Designing a nanobody against a helix-turn-helix protein

The target is a helix-turn-helix type 11 domain-containing protein from Denitrovibrio acetiphilus.

Target sequence: MEKAERNIIVNEYYEPSKPDFMDKKRLAEELCVSTQTIDNFVKSMKFKEEVHYIREKRILRFYYPQIRKDFAPKLASL

Starting nanobody, numbered sequentially along the chain: QVQLQESGGGLVQAGGSLRLSCAASGNIESIISTGWYRQAPGKEREFVAGIFREYTSYADSVKGRFTISRDNAKNTVYLQMNSLKPEDTAVYYCAAFDFYNSRHYWGQGTQVTVSS

This is the structural model for those sequences.
């Protein structure tokens, strides 16, 4: 079997265990931070609108796959 | 798989201090964040403190009294708890987030009891 099949399988199974879009509370739980820290990331533009979150009416919906990609450990290679 | 082992809990008088440790082992290369949560009897589990990359976070109820830190050489995260109050009595759990598997791992918990 090719490595590409295993990578595809891992990516597909990631979605069923976690939603792509998260509210602030769920994202804070996922990252082990306070919701104030999430607010600070938005205010400081570490999280950018239309990249890491979208605004729907009065609430922010955070796009977890992009946050995970952009904030992954730099030297996490095996 | 990632294994987390908490230690350092115990019985302490109000105003006292404790230092909790969370040692991580296994496939830890993809751990992006580590945090402490606590649960008192009859209450929901609550966030206490966390480290996400270079950023630290604290619940309002512990700011100024608790300090989270990390020793990367030992793969261990510490929670220094000062000025302890009876309200801090709980089972304290270490949790870690695994970036590759998108999973949280939890330790078994360590009891902290603060007597008046």
């Amino acid at each position: 079997m090719e490595k590409a099949e295993r990578n595809i399988i891992v990516n597909e199974y990631y979605e069923p265990s976690k939603p792509d879009f998260m509210d602030k509370k769920r994202l804070a739980e996922e990252l082990c931070v306070s919701t104030q820290t999430i607010d600070n990331f938005v205010k400081s533009m570490k999280f950018k609108e239309e990249v890491h979150y979208i605004r729907e009416k009065r609430i922010l919906r955070f796009y977890y796959p992009q946050i995970r990609k952009d904030f992954a450990p730099k030297l996490a290679s095996l | 798989q990632v294994q987390l082992q908490e230690s350092g809990g115990g019985l302490v008088q109000a105003g006292g201090s404790l230092r909790l440790s969370c040692a991580a082992s296994g496939n830890i290369e993809s751990i992006i964040s580590t945090g402490w949560y606590r649960q008192a009897p009859g209450k929901e589990r609550e966030f206490v403190a966390g480290i996400f990359r270079e950023y630290t976070s604290y619940a309002d109820s512990v700011k100024g009294r608790f300090t989270i830190s990390r020793d990367n050489a030992k793969n261990t995260v510490y929670l220094q708890m000062n000025s302890l109050k009876p309200e801090d009595t709980a089972v304290y759990y270490c949790a870690a987030f695994d970036f590759y598997n998108s999973r949280h791992y939890w330790g078994q918990g360590t009891q902290v009891t603060v007597s008046s």

Every structure and outcome here is computed, and none has been confirmed by experiment.

1. The binder's Glu29, in CDR1, only grazes the target's Pro73. If the binder carried E29A, would its predicted binding get stronger? Result: No, it would stay about the same. Alanine makes no lasting contact, and the glutamate seems to contribute little. The starting design remains the incumbent, the best so far.

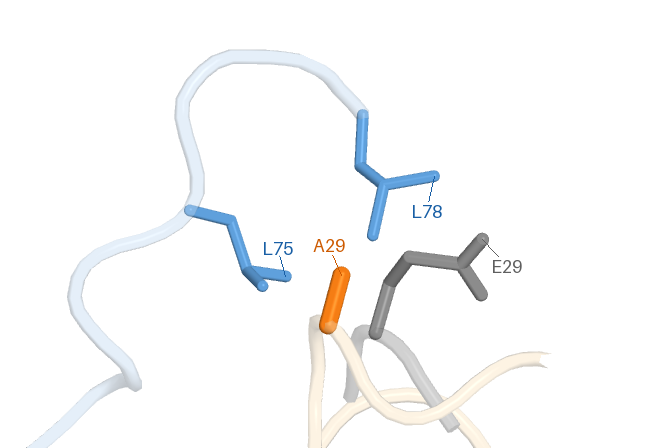
E29A near the target's Leu75 and Leu78, with the old side chain gray, the new one orange and target residues blue. Dashes in these pictures mark polar contacts in a single prediction; a bond that most other predictions lack is treated as absent in the text.

2. The binder's Arg53, in CDR2, rests against the target's Phe71 and hydrogen-bonds to its backbone. Is predicted binding preserved, improved or reduced following R53P? Result: Reduced. No reliable bound arrangement emerges. Proline cannot donate a hydrogen bond or match arginine's reach, and its ring may distort the loop.

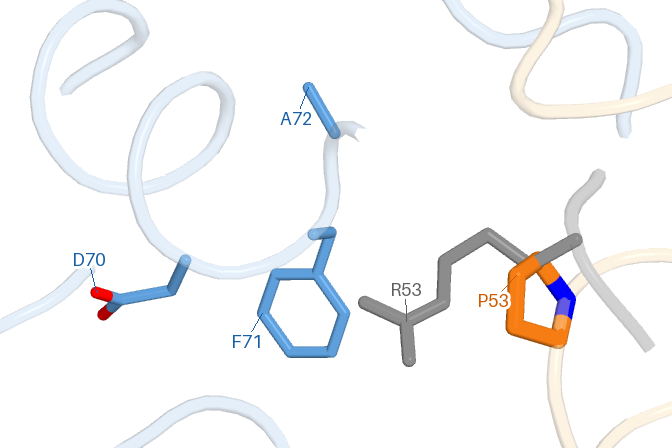
R53P with the target's Asp70, Phe71 and Ala72.

3. The binder's Ser57, in CDR2, touches the target's Val33 and hydrogen-bonds to Ser34, including its backbone, and to Thr37. Should we expect S57D to boost binding? Result: No, expect a decline. The variant cannot be placed with confidence. A hydroxyl both donates and accepts hydrogen bonds, whereas aspartate only accepts and probably brings unwelcome charge into a snug site.

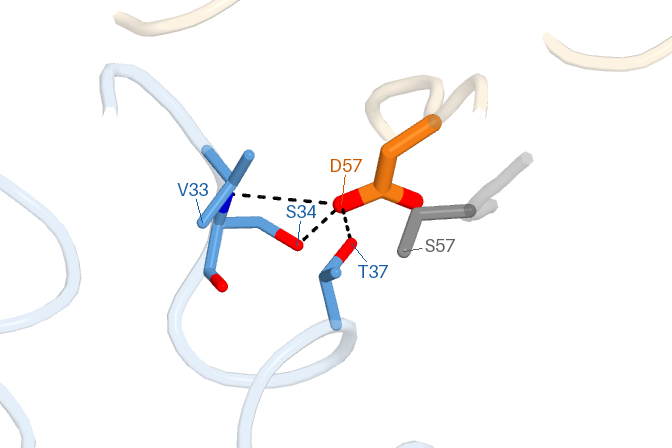
S57D with the target's Val33, Ser34 and Thr37.

4. The binder's Phe97, in CDR3, lies against the target's Tyr64. Is F97L a predicted upgrade over the incumbent? Result: Yes, a large one, and it becomes the incumbent. Leucine settles against the target's Leu31. The binder's Phe99 gains the target's Tyr64 and Phe71, and the backbone of its Tyr100 bonds to the target's Arg68, though its His104 loses a bond to the target's Glu29 backbone. The smaller hydrophobic side chain probably lets CDR3 seat better.

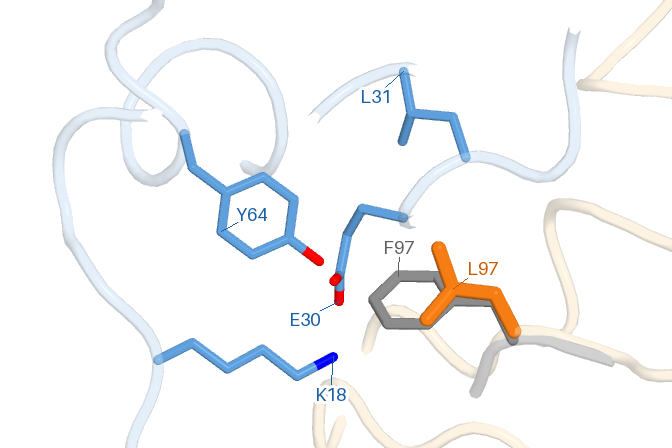
F97L with the target's Lys18, Glu30, Leu31 and Tyr64.

5. The binder's Asn101, in CDR3, just brushes the target's Arg68. We need a binder at least as good as the incumbent; is N101T predicted to clear that bar? Result: No, it falls far short. Threonine brushes the same arginine, while the binder's Ser102 loses its hydrogen bond to the target's Tyr64. So small a change hardly explains the drop, though threonine's branching near the backbone may strain the loop.

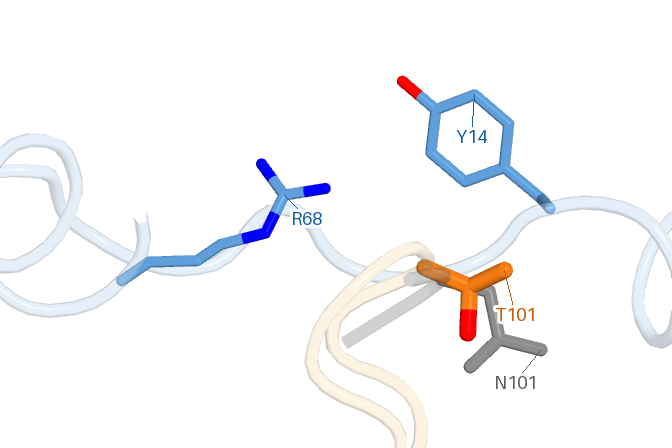
N101T with the target's Tyr14 and Arg68.

6. The binder's Phe99, in CDR3, contacts the target's Leu31, Tyr64, Arg68, Phe71 and Ala72, and its backbone bonds to Arg68. What is the call on F99H: keep, cut or indifferent? Result: Keep; predicted binding improves, making F97L+F99H the incumbent. Histidine retains the backbone bond and lies against the target's Arg68, Ala72 and Pro73. The binder's Ile32 and Ser57 gain the target's Ala72 and Thr37, respectively. Its Phe52 leaves the target's Val33, and its Arg53 and Ser102 lose their bonds to the target's Phe71 and Tyr64. The contacts give no clear explanation, but a smaller, more polar ring may suit the arginine's surroundings.

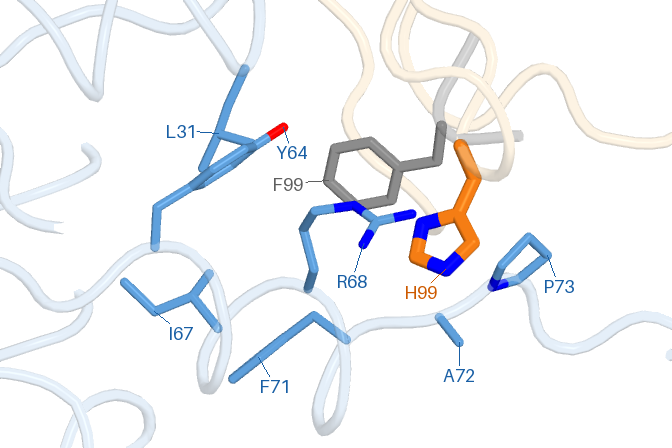
F99H with the target's Tyr64, Arg68, Phe71, Ala72 and Pro73.

7. The binder's Gly50, in CDR2, has only a faint contact with the target's Cys32. Would G50I make predicted binding stronger? Result: No, it would weaken greatly. No dependable complex is found. Glycine probably leaves room for the target to approach, and isoleucine would fill that space.

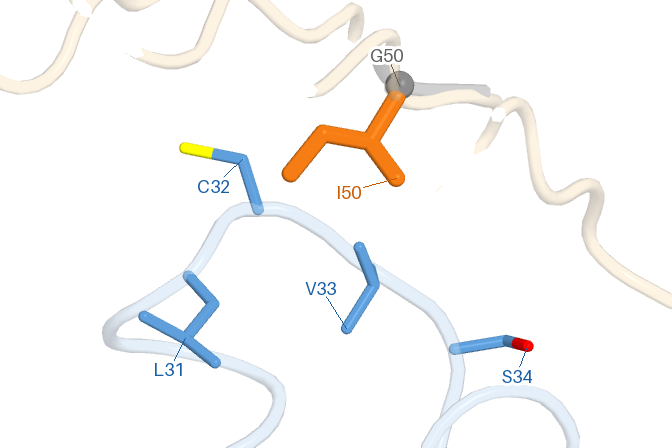
G50I laid onto the earlier design's pose, with the target's Leu31, Cys32, Val33 and Ser34.

8. The binder's Ser30, in CDR1, skims the target's Pro73. Does S30P preserve, improve or reduce modelled binding? Result: It reduces it sharply. The light contact persists, but the binder shifts position, its Ser57 leaving the target's Thr37 and its Phe52 regaining the target's Val33. Proline's rigid backbone may reshape CDR1.

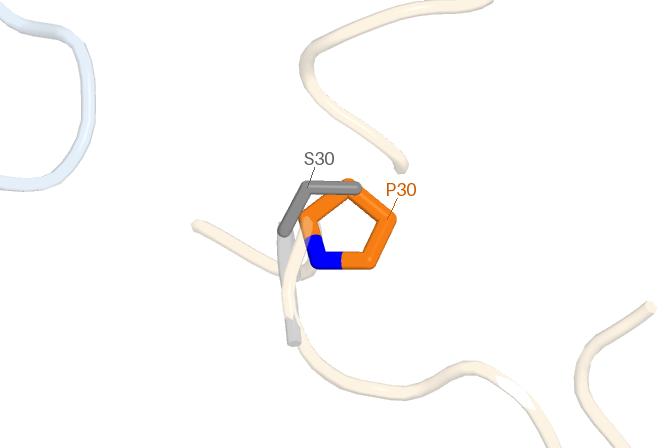
S30P, with no target residue close enough to be drawn.

9. The binder's Arg103, in CDR3, lies along the target's Glu15 and forms a salt bridge with it. Should we expect a boost in binding from R103E? Result: No, a decline is likely. Glutamate holds no lasting contact, though the binder's Phe52 regains the target's Val33. Reversing the charge removes the salt bridge and presumably replaces attraction with repulsion.

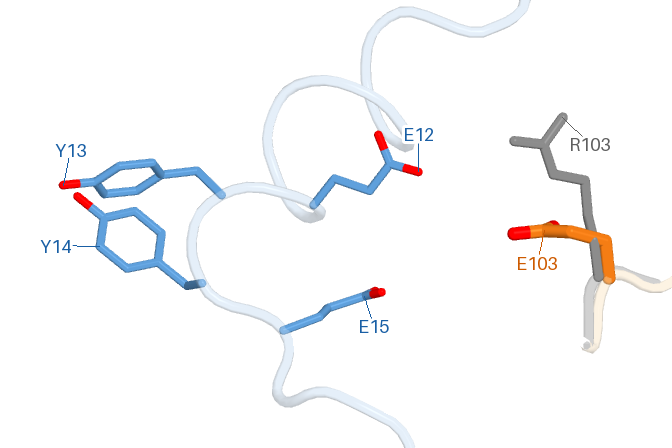
R103E with the target's Glu12, Tyr13, Tyr14 and Glu15.

10. The binder's Leu97 sits against the target's Leu31. With His99 now in the binder, is the reversion L97F a predicted upgrade? Result: No, it is a large downgrade. The ring skims the target's Lys18, Glu30, Leu31, Cys32 and Tyr64 without settling, while the binder's Phe52 again reaches the target's Val33. Leucine is favored with either residue at 99, which suggests that shape matters more than bulk here.

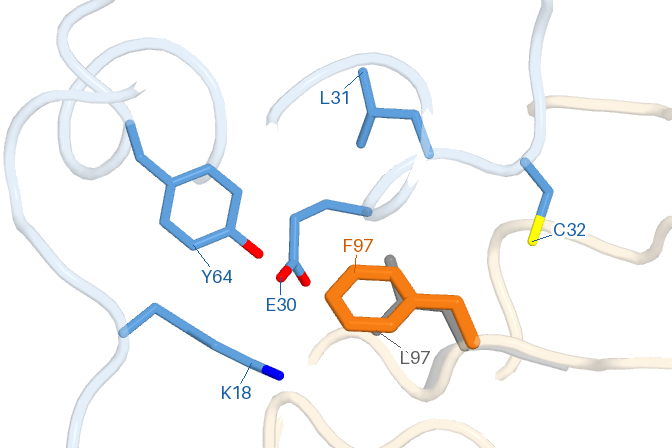
L97F with the target's Lys18, Glu30, Leu31, Cys32 and Tyr64.

11. The binder's Ile51, in CDR2, makes glancing contact with the target's Cys32. Is I51W predicted to be at least as good as the incumbent? Result: No, it falls well short. Tryptophan keeps that contact and the binder's Phe52 picks up the target's Val33, neither of which explains the loss. This position usually faces the nanobody's core, where a large ring could disturb the support for CDR2.

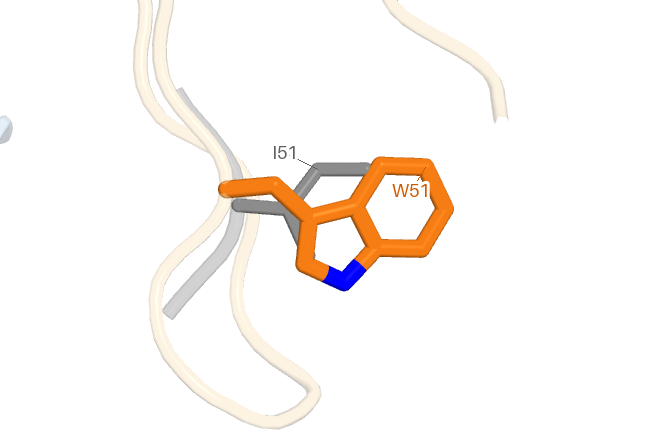
I51W, with no target residue near enough to show.

12. In the current incumbent, the binder's Asn101 lightly touches the target's Glu15. Keep, cut or indifferent on N101S? Result: Indifferent; predicted binding is flat, and the incumbent stays. Serine has no persistent contact, so the amide seems dispensable. This fits the idea that branching hurt threonine, although that mutation was made in an earlier incumbent.

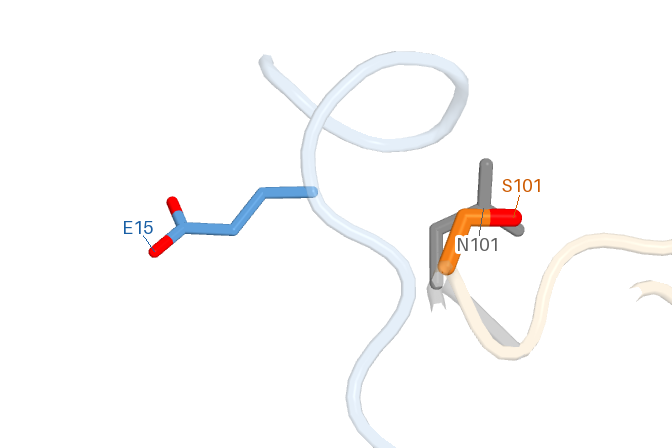
N101S with the target's Glu15.

13. The binder's Ile51, again, only grazes the target's Cys32. If it carried I51T, would the binder be predicted to hold more tightly? Result: No, its hold would weaken. Threonine makes only faint contact with the target's Leu31 and Cys32. Since both a larger and a smaller, polar replacement do worse, isoleucine's fit within the nanobody is probably what counts.

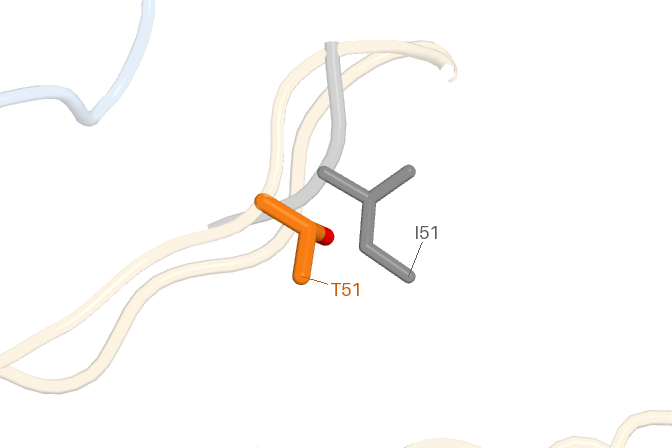
I51T, with no target residue within drawing range.

14. The binder's His104, in CDR3, leans on the target's Glu30 and hydrogen-bonds to its backbone. Is predicted binding preserved, improved or reduced by H104E? Result: Greatly reduced. The complex has no trustworthy arrangement. Glutamate cannot donate that bond and is probably repelled by the target's Glu29 and Glu30.

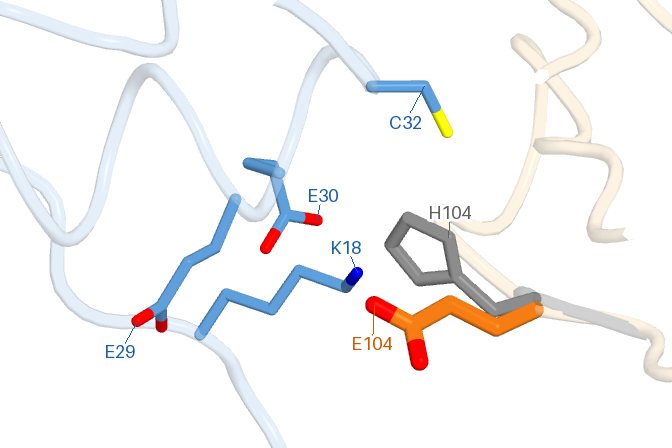
H104E laid onto the earlier design's pose, with the target's Lys18, Glu29, Glu30 and Cys32.

15. The binder's Tyr55, in CDR2, rests against the target's Phe41 and Lys46. Should we expect Y55Q to boost binding? Result: No, expect a steep decline. The binder's position becomes uncertain. A flat aromatic ring can cover both a phenyl group and a lysine's carbon chain, which flexible, polar glutamine probably cannot.

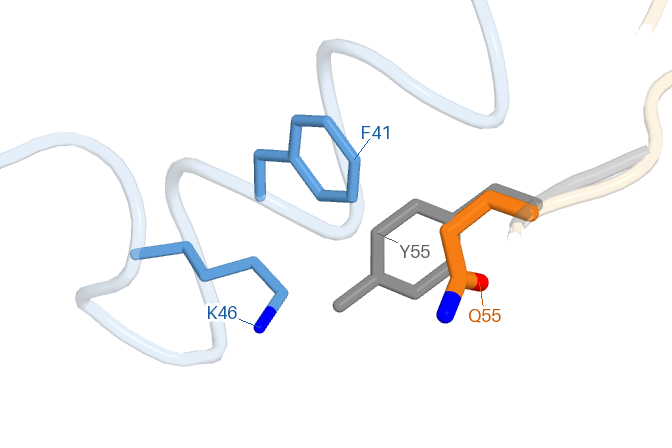
Y55Q with the target's Phe41 and Lys46.

16. The binder's Phe52, in CDR2, nestles among the target's Leu31, Phe41 and Phe71. Is F52L an upgrade for predicted binding? Result: No, it is a downgrade. Leucine keeps those partners and adds the target's Val33, while the binder's His99 gains a bond to the target's Arg68 backbone. However, the binder's Ile32, Ser33 and Ser57 lose their close fit against the target's Ala72, Cys32 and Thr37, respectively. The ring probably fills this aromatic patch better and keeps neighboring residues seated.

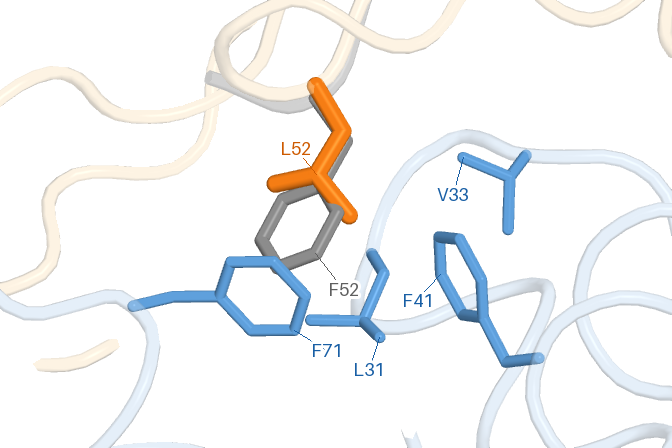
F52L with the target's Leu31, Val33, Phe41 and Phe71.

17. The binder's Tyr100, in CDR3, now only brushes the target's Arg68. Is Y100E predicted to meet the incumbent's standard? Result: Yes, it roughly matches it, but does not replace it. The binder shifts, glutamate's backbone bonds to the target's Arg68, and the binder's His99 bonds to that arginine's backbone. No salt bridge appears, and the side chain at 100 seems to matter little.

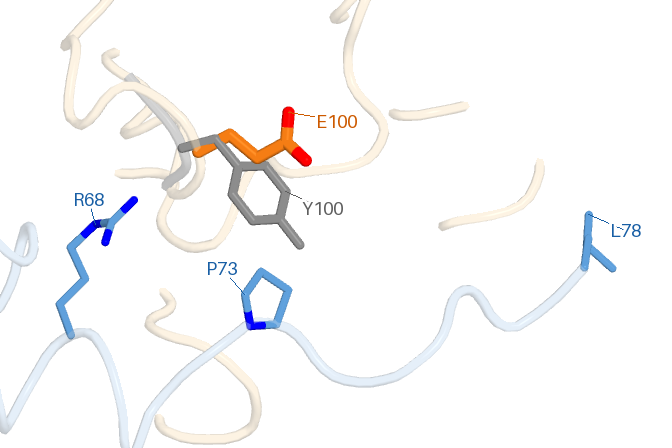
Y100E with the target's Arg68, Pro73 and Leu78.

18. The binder's Arg53 now lies against the target's Phe71 and Lys74, close to the lysine's positive charge. What is the call on R53P in this setting: keep, cut or indifferent? Result: Cut; predicted binding worsens greatly. Once again, no convincing complex emerges. Any relief of charge repulsion is probably outweighed by lost contact and a constrained loop.

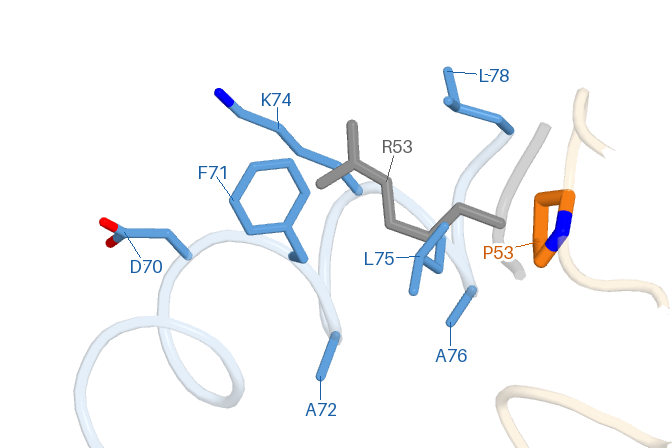
R53P with the target's Phe71, Ala72, Lys74 and neighboring residues.

The best design overall is F97L+F99H, which has a confidently modelled interface and is predicted to bind far better than the start.

Final sequence: QVQLQESGGGLVQAGGSLRLSCAASGNIESIISTGWYRQAPGKEREFVAGIFREYTSYADSVKGRFTISRDNAKNTVYLQMNSLKPEDTAVYYCAALDHYNSRHYWGQGTQVTVSS

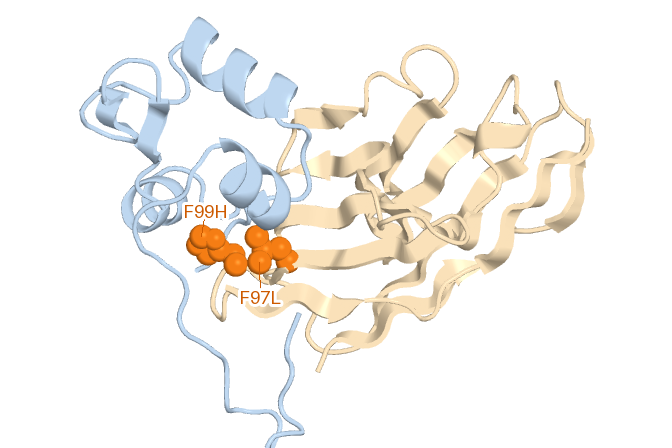
The final complex, with the target pale blue, the binder pale orange and the side chains that differ from the start as orange spheres.

The predictions favor a binder that covers the target's hydrophobic Leu31, Phe41 and Phe71 with well-fitted side chains: aromatic rings at binder positions 52 and 55, and leucine at 97. They prefer histidine to phenylalanine at 99, beside the target's Arg68, Ala72 and Pro73. Around these, they favor Ser57 for the target's Ser34 and Thr37, Arg103 for its Glu15, His104 for its Glu30 backbone and Arg53 against its Phe71. The binder's Ile32, Ser33, Phe47, Glu54 and Ser102 also make contacts, but their importance is untested.

The predictions discourage acidic residues at binder positions 57, 103 and 104, proline at 30 or 53, bulk at 50, threonine at 101, and tryptophan or threonine in place of Ile51. They tolerate alanine at 29, glutamate at 100 and serine at 101, but light contact with the target is no guarantee that a position is free to change.